Client: I have a nanobody against a PqqD family protein from an Alphaproteobacteria bacterium.

The target is: MALLRRNPDMTVTTLEDGTFVVDPSTQAIFYLDTLAGGVWTALAEPMSAADLEALLLDAFPDRPRDTIIADLTALLRSMTERGLLLTSSD

The starting design is: QVQLQESGGGLVQAGGSLRLSCTVSGRTSSIYTVGWFRQAAGKGREFVAAMIWRNGSAYHTDSVKGRFTISKDSAKNTMYLQMNSLKPEDTAVYYCAHSDGGMIGTSAEEWANWGQGTQVTVSS

How does it sit?

Consultant: All structures and binding effects here come from prediction, not measurement. Numbering is sequential along each chain, not an antibody scheme.

The binder's CDR3 runs along a target strand, with Ile104 and Thr106 making backbone hydrogen bonds to the target's Tyr31 and Ile29. Beside them, Met103 nestles among the target's Phe30, Leu32, Ser78, Met79, Arg82 and Leu84. In CDR2, Tyr59 lies against the target's Phe20 and Tyr31, Arg54 forms a salt bridge with Asp71, and Asn55 and Ser57 hydrogen-bond to Asp33. CDR1's Ile31 touches Ala74 on a target helix.

Client: Is the interaction likely to be reinforced by Ile52Thr with Ser107Gly?

Consultant: No, it is predicted to be undermined. In CDR2, Thr52 still touches the target's Asp33, but Gly107 in CDR3 gives up serine's faint contact with the strand. The binder's Ser57 also loses Asp33, and Met103 loses Phe30. Either change could be responsible, and the starting design remains the parent.

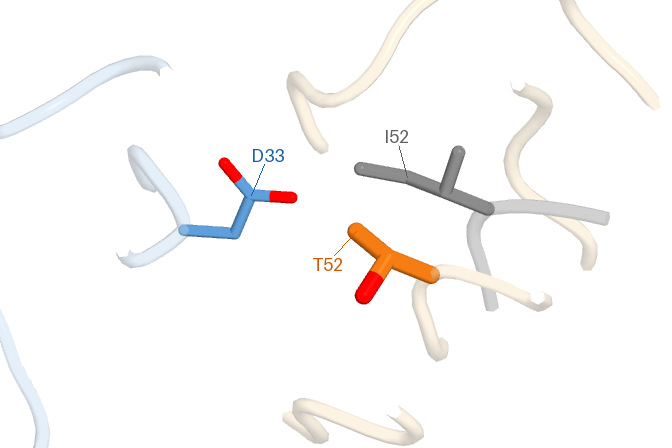
Ile52Thr beside the target's Asp33, with the old side chain gray, the new one orange and target residues blue. These views use one predicted model apiece and draw its polar contacts as dashes; a bond that most other predictions lack is treated as absent in the text.

Client: Does the Ile31Lys mutant gain or lose affinity?

Consultant: It loses predicted affinity and is dropped. Isoleucine rests on the target's Ala74, whereas the lysine mutant has no reliable pose. A charge may suit this nonpolar spot poorly, though no contacts confirm that.

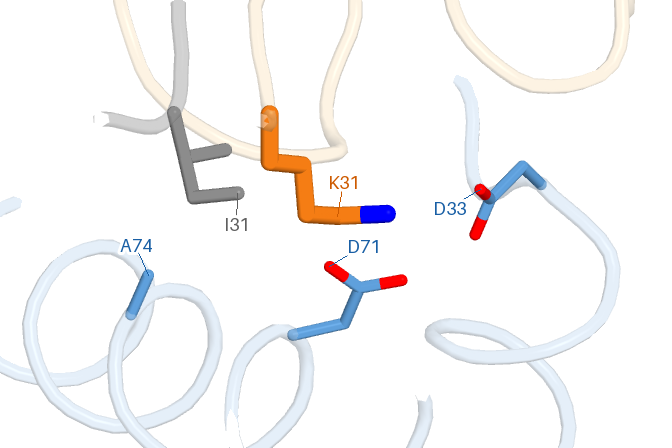
Ile31Lys with the target's Asp33, Asp71 and Ala74.

Client: Does a mutant with Ile31Leu and Gly105Ser hold on more tightly?

Consultant: By prediction, yes, and it becomes the parent. Leu31 reaches the target's Leu75 as well as Ala74. In CDR3, where glycine only grazes the strand, Ser105 hydrogen-bonds to the Ile29 backbone and rests against Phe30. The binder's Ser107 now bonds to that backbone too and touches Ala28. Both changes plausibly help, but their shares can't be separated.

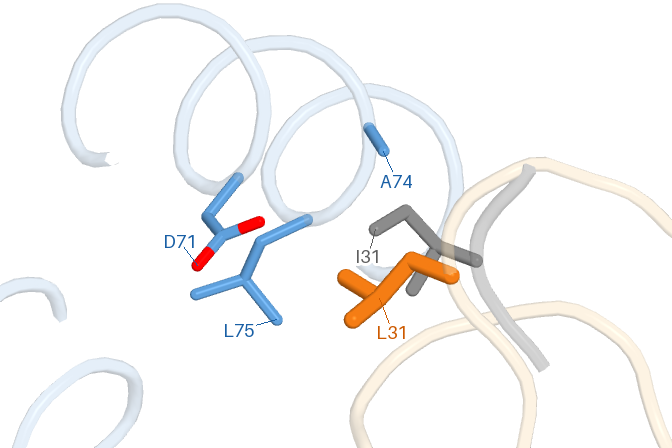
Ile31Leu with the target's Asp71, Ala74 and Leu75.

Client: How does Tyr59Gly affect the thermodynamic favourability of binding?

Consultant: Computed favourability falls sharply, so the parent stays. Glycine removes the ring that covers the target's Phe20 and Tyr31, and no dependable pose remains. That aromatic packing probably anchors CDR2.

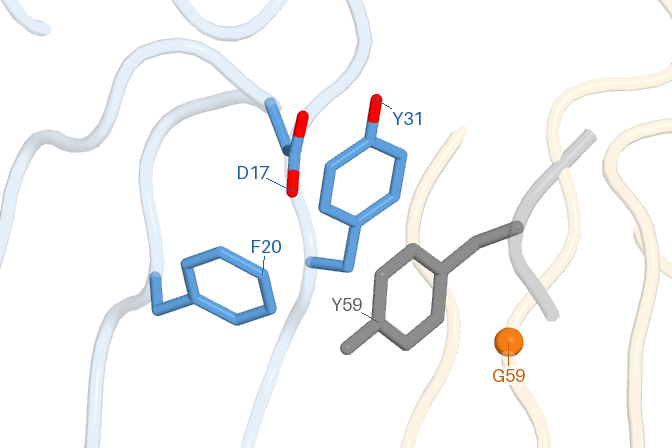
Tyr59Gly with the target's Asp17, Phe20 and Tyr31.

Client: Does Ser30Thr make this a better binder?

Consultant: No, it is predicted to be about the same, and isn't kept. This CDR1 serine only brushes the target's Ala74, and threonine makes no lasting contact, so little seems to be at stake.

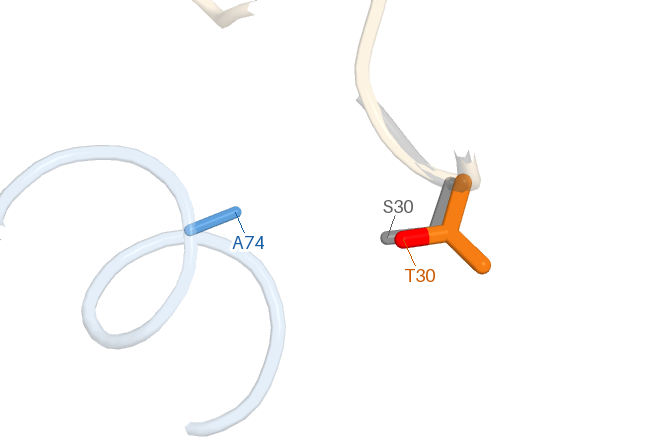
Ser30Thr near the target's Ala74.

Client: Gain, loss or no change from Arg54Lys?

Consultant: Essentially no change in modelled binding. Both side chains lie against the target's Asp71 and form a salt bridge with it, so either positive group appears adequate in this parent. Arginine stays.

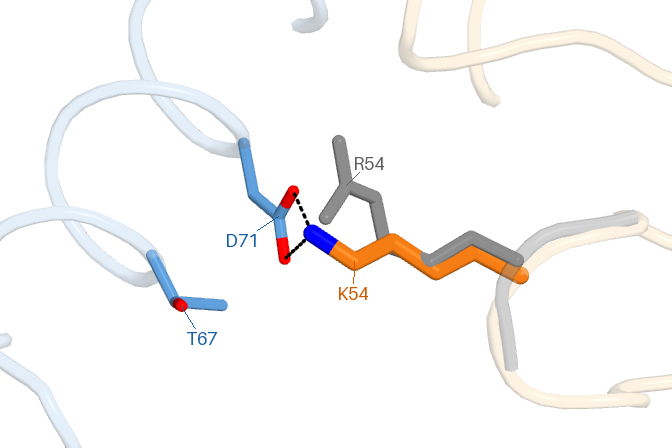
Arg54Lys with the target's Thr67 and Asp71.

Client: Would Ile104Val reinforce the interaction?

Consultant: No, it is expected to undermine it badly, and is set aside. Ile104 pairs its backbone with the target's Tyr31 and also presses its side chain against that residue. Valine is just one carbon smaller, yet the pose becomes uncertain. The fit may be exacting, but there are no new contacts to explain so large a drop.

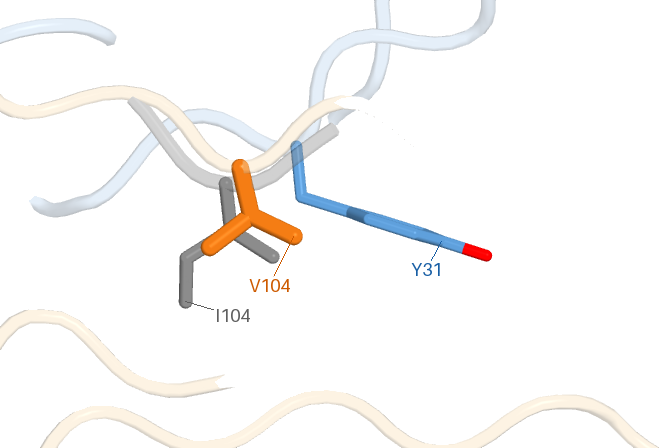
Ile104Val beside the target's Tyr31.

Client: Is affinity gained or lost with Ile104Trp plus Ser107Phe?

Consultant: Much of the predicted affinity is lost, and the parent stands. The original residues hold the target strand at Tyr31, Ala28 and Ile29, while the mutant has no trustworthy pose. Large rings may crowd the strand pairing, and phenylalanine lacks serine's hydroxyl, but neither change can be singled out.

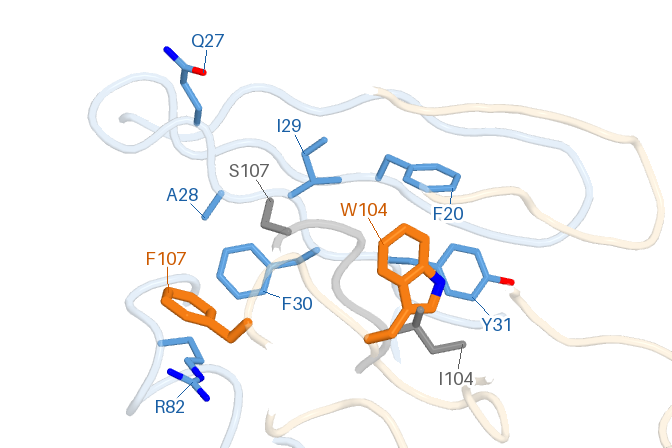
Ile104Trp and Ser107Phe with the target's Phe20, Gln27 through Tyr31, and Arg82.

Client: Does Leu31Met give a tighter grip?

Consultant: Seemingly yes, in the model, and this is the new parent. Met31 keeps the target's Ala74 and trades Leu75 for Asp71, so a flexible, uncharged chain may follow the helix better. The binder's Tyr59 gains a hydrogen bond to Asp17, although Ile52 and Asn55 let go of Asp33, and Met103 of Arg82. These mixed shifts only partly explain the result.

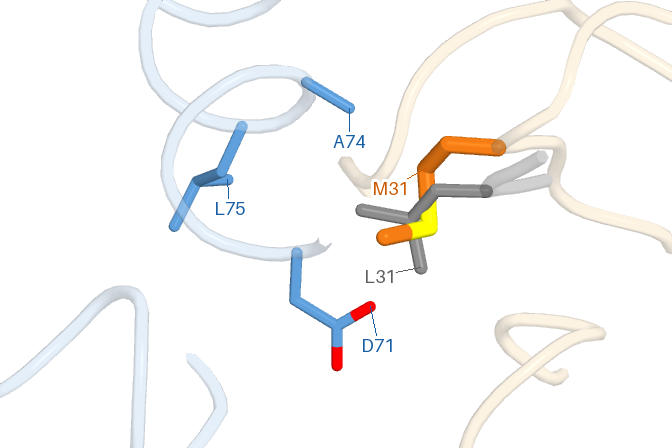
Leu31Met with the target's Asp71, Ala74 and Leu75.

Client: What does Glu110Asp do to the favourability of binding?

Consultant: It is computed to drop steeply, so glutamate stays. This CDR3 residue lies across the target's Ala28 and Phe30 while forming a salt bridge with Arg82. The shorter aspartate keeps the bridge but leaves both strand residues, suggesting that reach matters as well as charge. The binder's Met31 also loses Ala74 and Tyr59 loses Asp17, though other CDR2 contacts return.

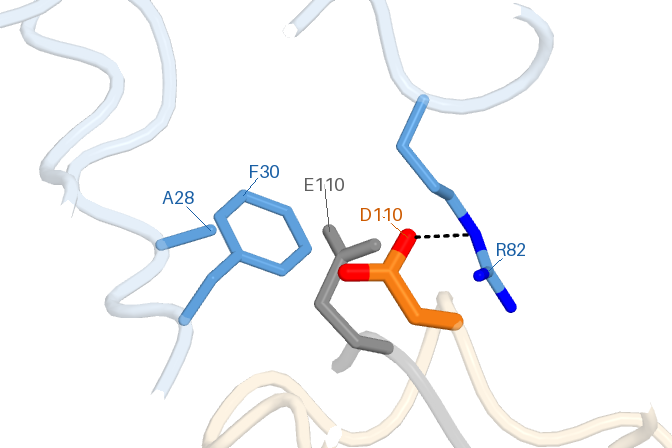
Glu110Asp with the target's Ala28, Phe30 and Arg82.

Client: Is the Ser107Leu mutant a better binder?

Consultant: No, it is predicted to be a far worse one, and isn't carried forward. Leucine touches the target's Ala28 but gives up serine's hydrogen bond to the Ile29 backbone, and the binder's Tyr59 parts from Asp17. A small hydroxyl seems to serve this strand edge better than hydrophobic bulk.

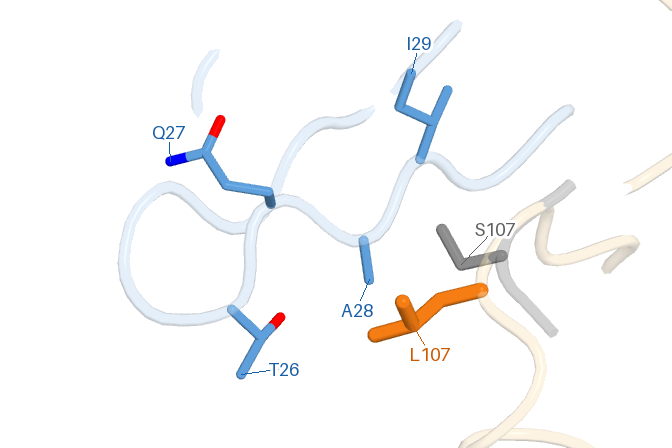
Ser107Leu with the target's Thr26, Gln27, Ala28 and Ile29.

Client: Gain, loss or no change from Tyr59Phe together with Asp100Asn?

Consultant: A predicted loss, leaving the parent in place. Phe59 still covers the target's Phe20 and Tyr31 but loses Asp17, having no hydroxyl to bond with it. In CDR3, Asn100 keeps aspartate's backbone hydrogen bond to the target's Arg82. The missing hydroxyl is a plausible cause, but so is removing a negative charge near that arginine.

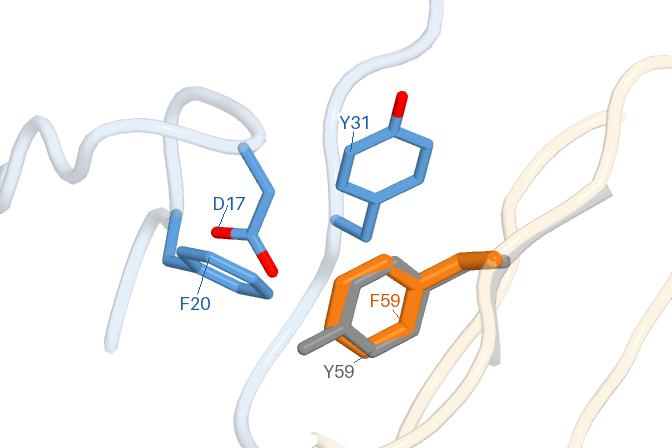
Tyr59Phe with the target's Asp17, Phe20 and Tyr31.

Client: Are Gly101Gln and Ser107Glu likely to reinforce the interaction?

Consultant: No, they are expected to weaken it, and neither is kept. In CDR3, Gly101 skims the target's Ser78, and glutamine adds only glancing contact with Phe30 and Arg82. Glu107 touches Ala28 but loses the bond to the Ile29 backbone, as leucine does. The binder's Tyr59 and Ser99 also lose hydrogen bonds, to Asp17 and Arg82 respectively. I suspect position 107, though the pair leaves that open.

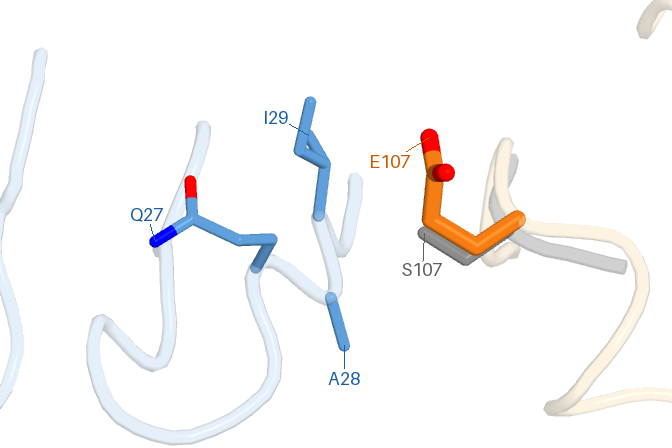
Ser107Glu with the target's Gln27, Ala28 and Ile29.

Client: On the present parent, does Arg54Lys gain or lose affinity?

Consultant: It loses predicted affinity, so arginine is retained. Here Arg54 touches the target's Ala70 and hydrogen-bonds to its backbone, besides pairing with Asp71. Lysine keeps only the salt bridge. Arginine's branched tip lacks those extra contacts in the earlier parent, which may be why the same change is neutral there.

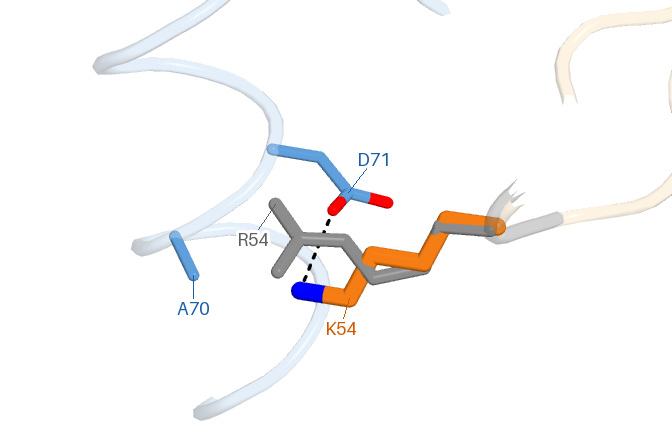
Arg54Lys with the target's Ala70 and Asp71.

Client: Does the Gly101Leu mutant hold the target more tightly?

Consultant: The prediction says yes, and it takes over as parent. Leucine settles against the target's Phe30, Ser78 and Arg82, apparently filling space between strand and helix that glycine leaves empty and glutamine only grazes. The binder's Ser107 also regains Ala28, while Ser99 gives up its hydrogen bond to Arg82.

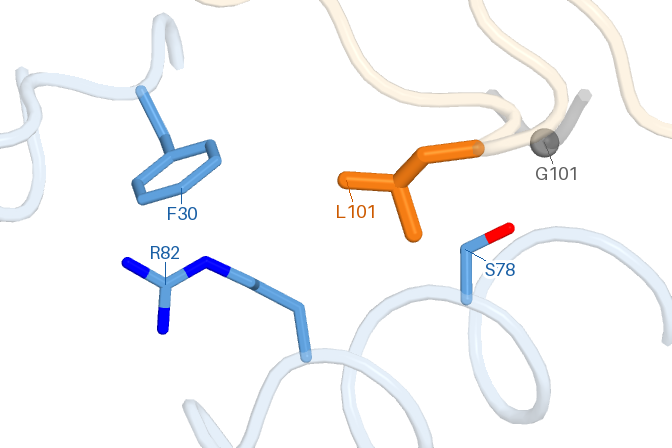
Gly101Leu with the target's Phe30, Ser78 and Arg82.

Client: How is favourability affected by Glu110Asp combined with Ala112Gly?

Consultant: It goes down in the model, so neither change is adopted. Asp110 retains the target's Phe30 and the Arg82 salt bridge but misses Ala28. CDR3 position 112 makes no consistent target contact either way. The binder's Leu101 also loses Ser78, and Tyr59 its bond to Asp17. This agrees with aspartate's showing alone, although glycine could also loosen the loop.

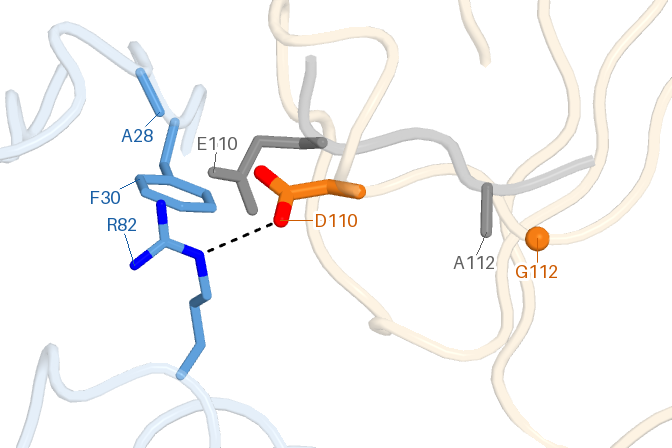
Glu110Asp and Ala112Gly with the target's Ala28, Phe30 and Arg82.

Client: Which design comes out best overall?

Consultant: The one carrying Ile31Met, Gly101Leu and Gly105Ser. It is predicted to bind far better than the start, with a confidently modelled interface.

Its sequence is: QVQLQESGGGLVQAGGSLRLSCTVSGRTSSMYTVGWFRQAAGKGREFVAAMIWRNGSAYHTDSVKGRFTISKDSAKNTMYLQMNSLKPEDTAVYYCAHSDLGMISTSAEEWANWGQGTQVTVSS

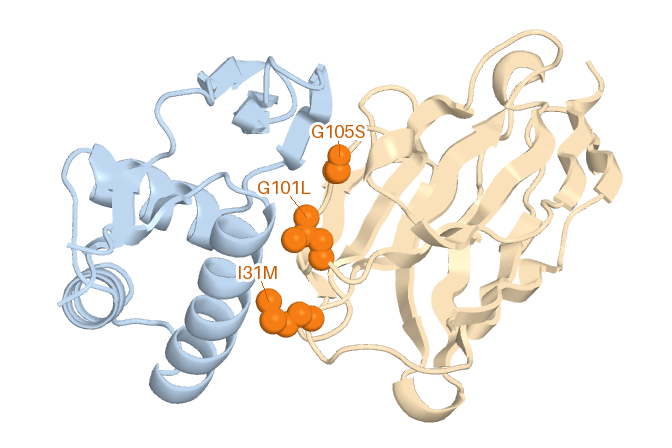
The whole final complex, with the target pale blue, the binder pale orange and side chains that differ from the start as orange spheres.

Client: So what does this target want from a binder?

Consultant: The predictions favor a CDR3 that pairs with the target strand at Ile29 and Tyr31. That means isoleucine at binder position 104, backbone bonding from 106, and small hydroxyl side chains at 105 and 107, although Ser105 is never tested alone. Hydrophobic Leu101 and Met103 occupy the space between the target's Phe30 and its helix, and Glu110 has the length and charge to span Ala28, Phe30 and Arg82.

Outside CDR3, they favor tyrosine at 59, with its ring on the target's Phe20 and Tyr31 and its hydroxyl at Asp17. Position 54 suits arginine, facing Ala70 and Asp71, and 31 suits a nonpolar chain against Ala74, with methionine the best of those tried.

They argue against lysine at 31, stripping the ring from 59, shortening 104 or 110, and replacing the serine at 107, particularly with something bulky. Even conservative changes deserve caution wherever a side chain both packs against the target and bonds to it.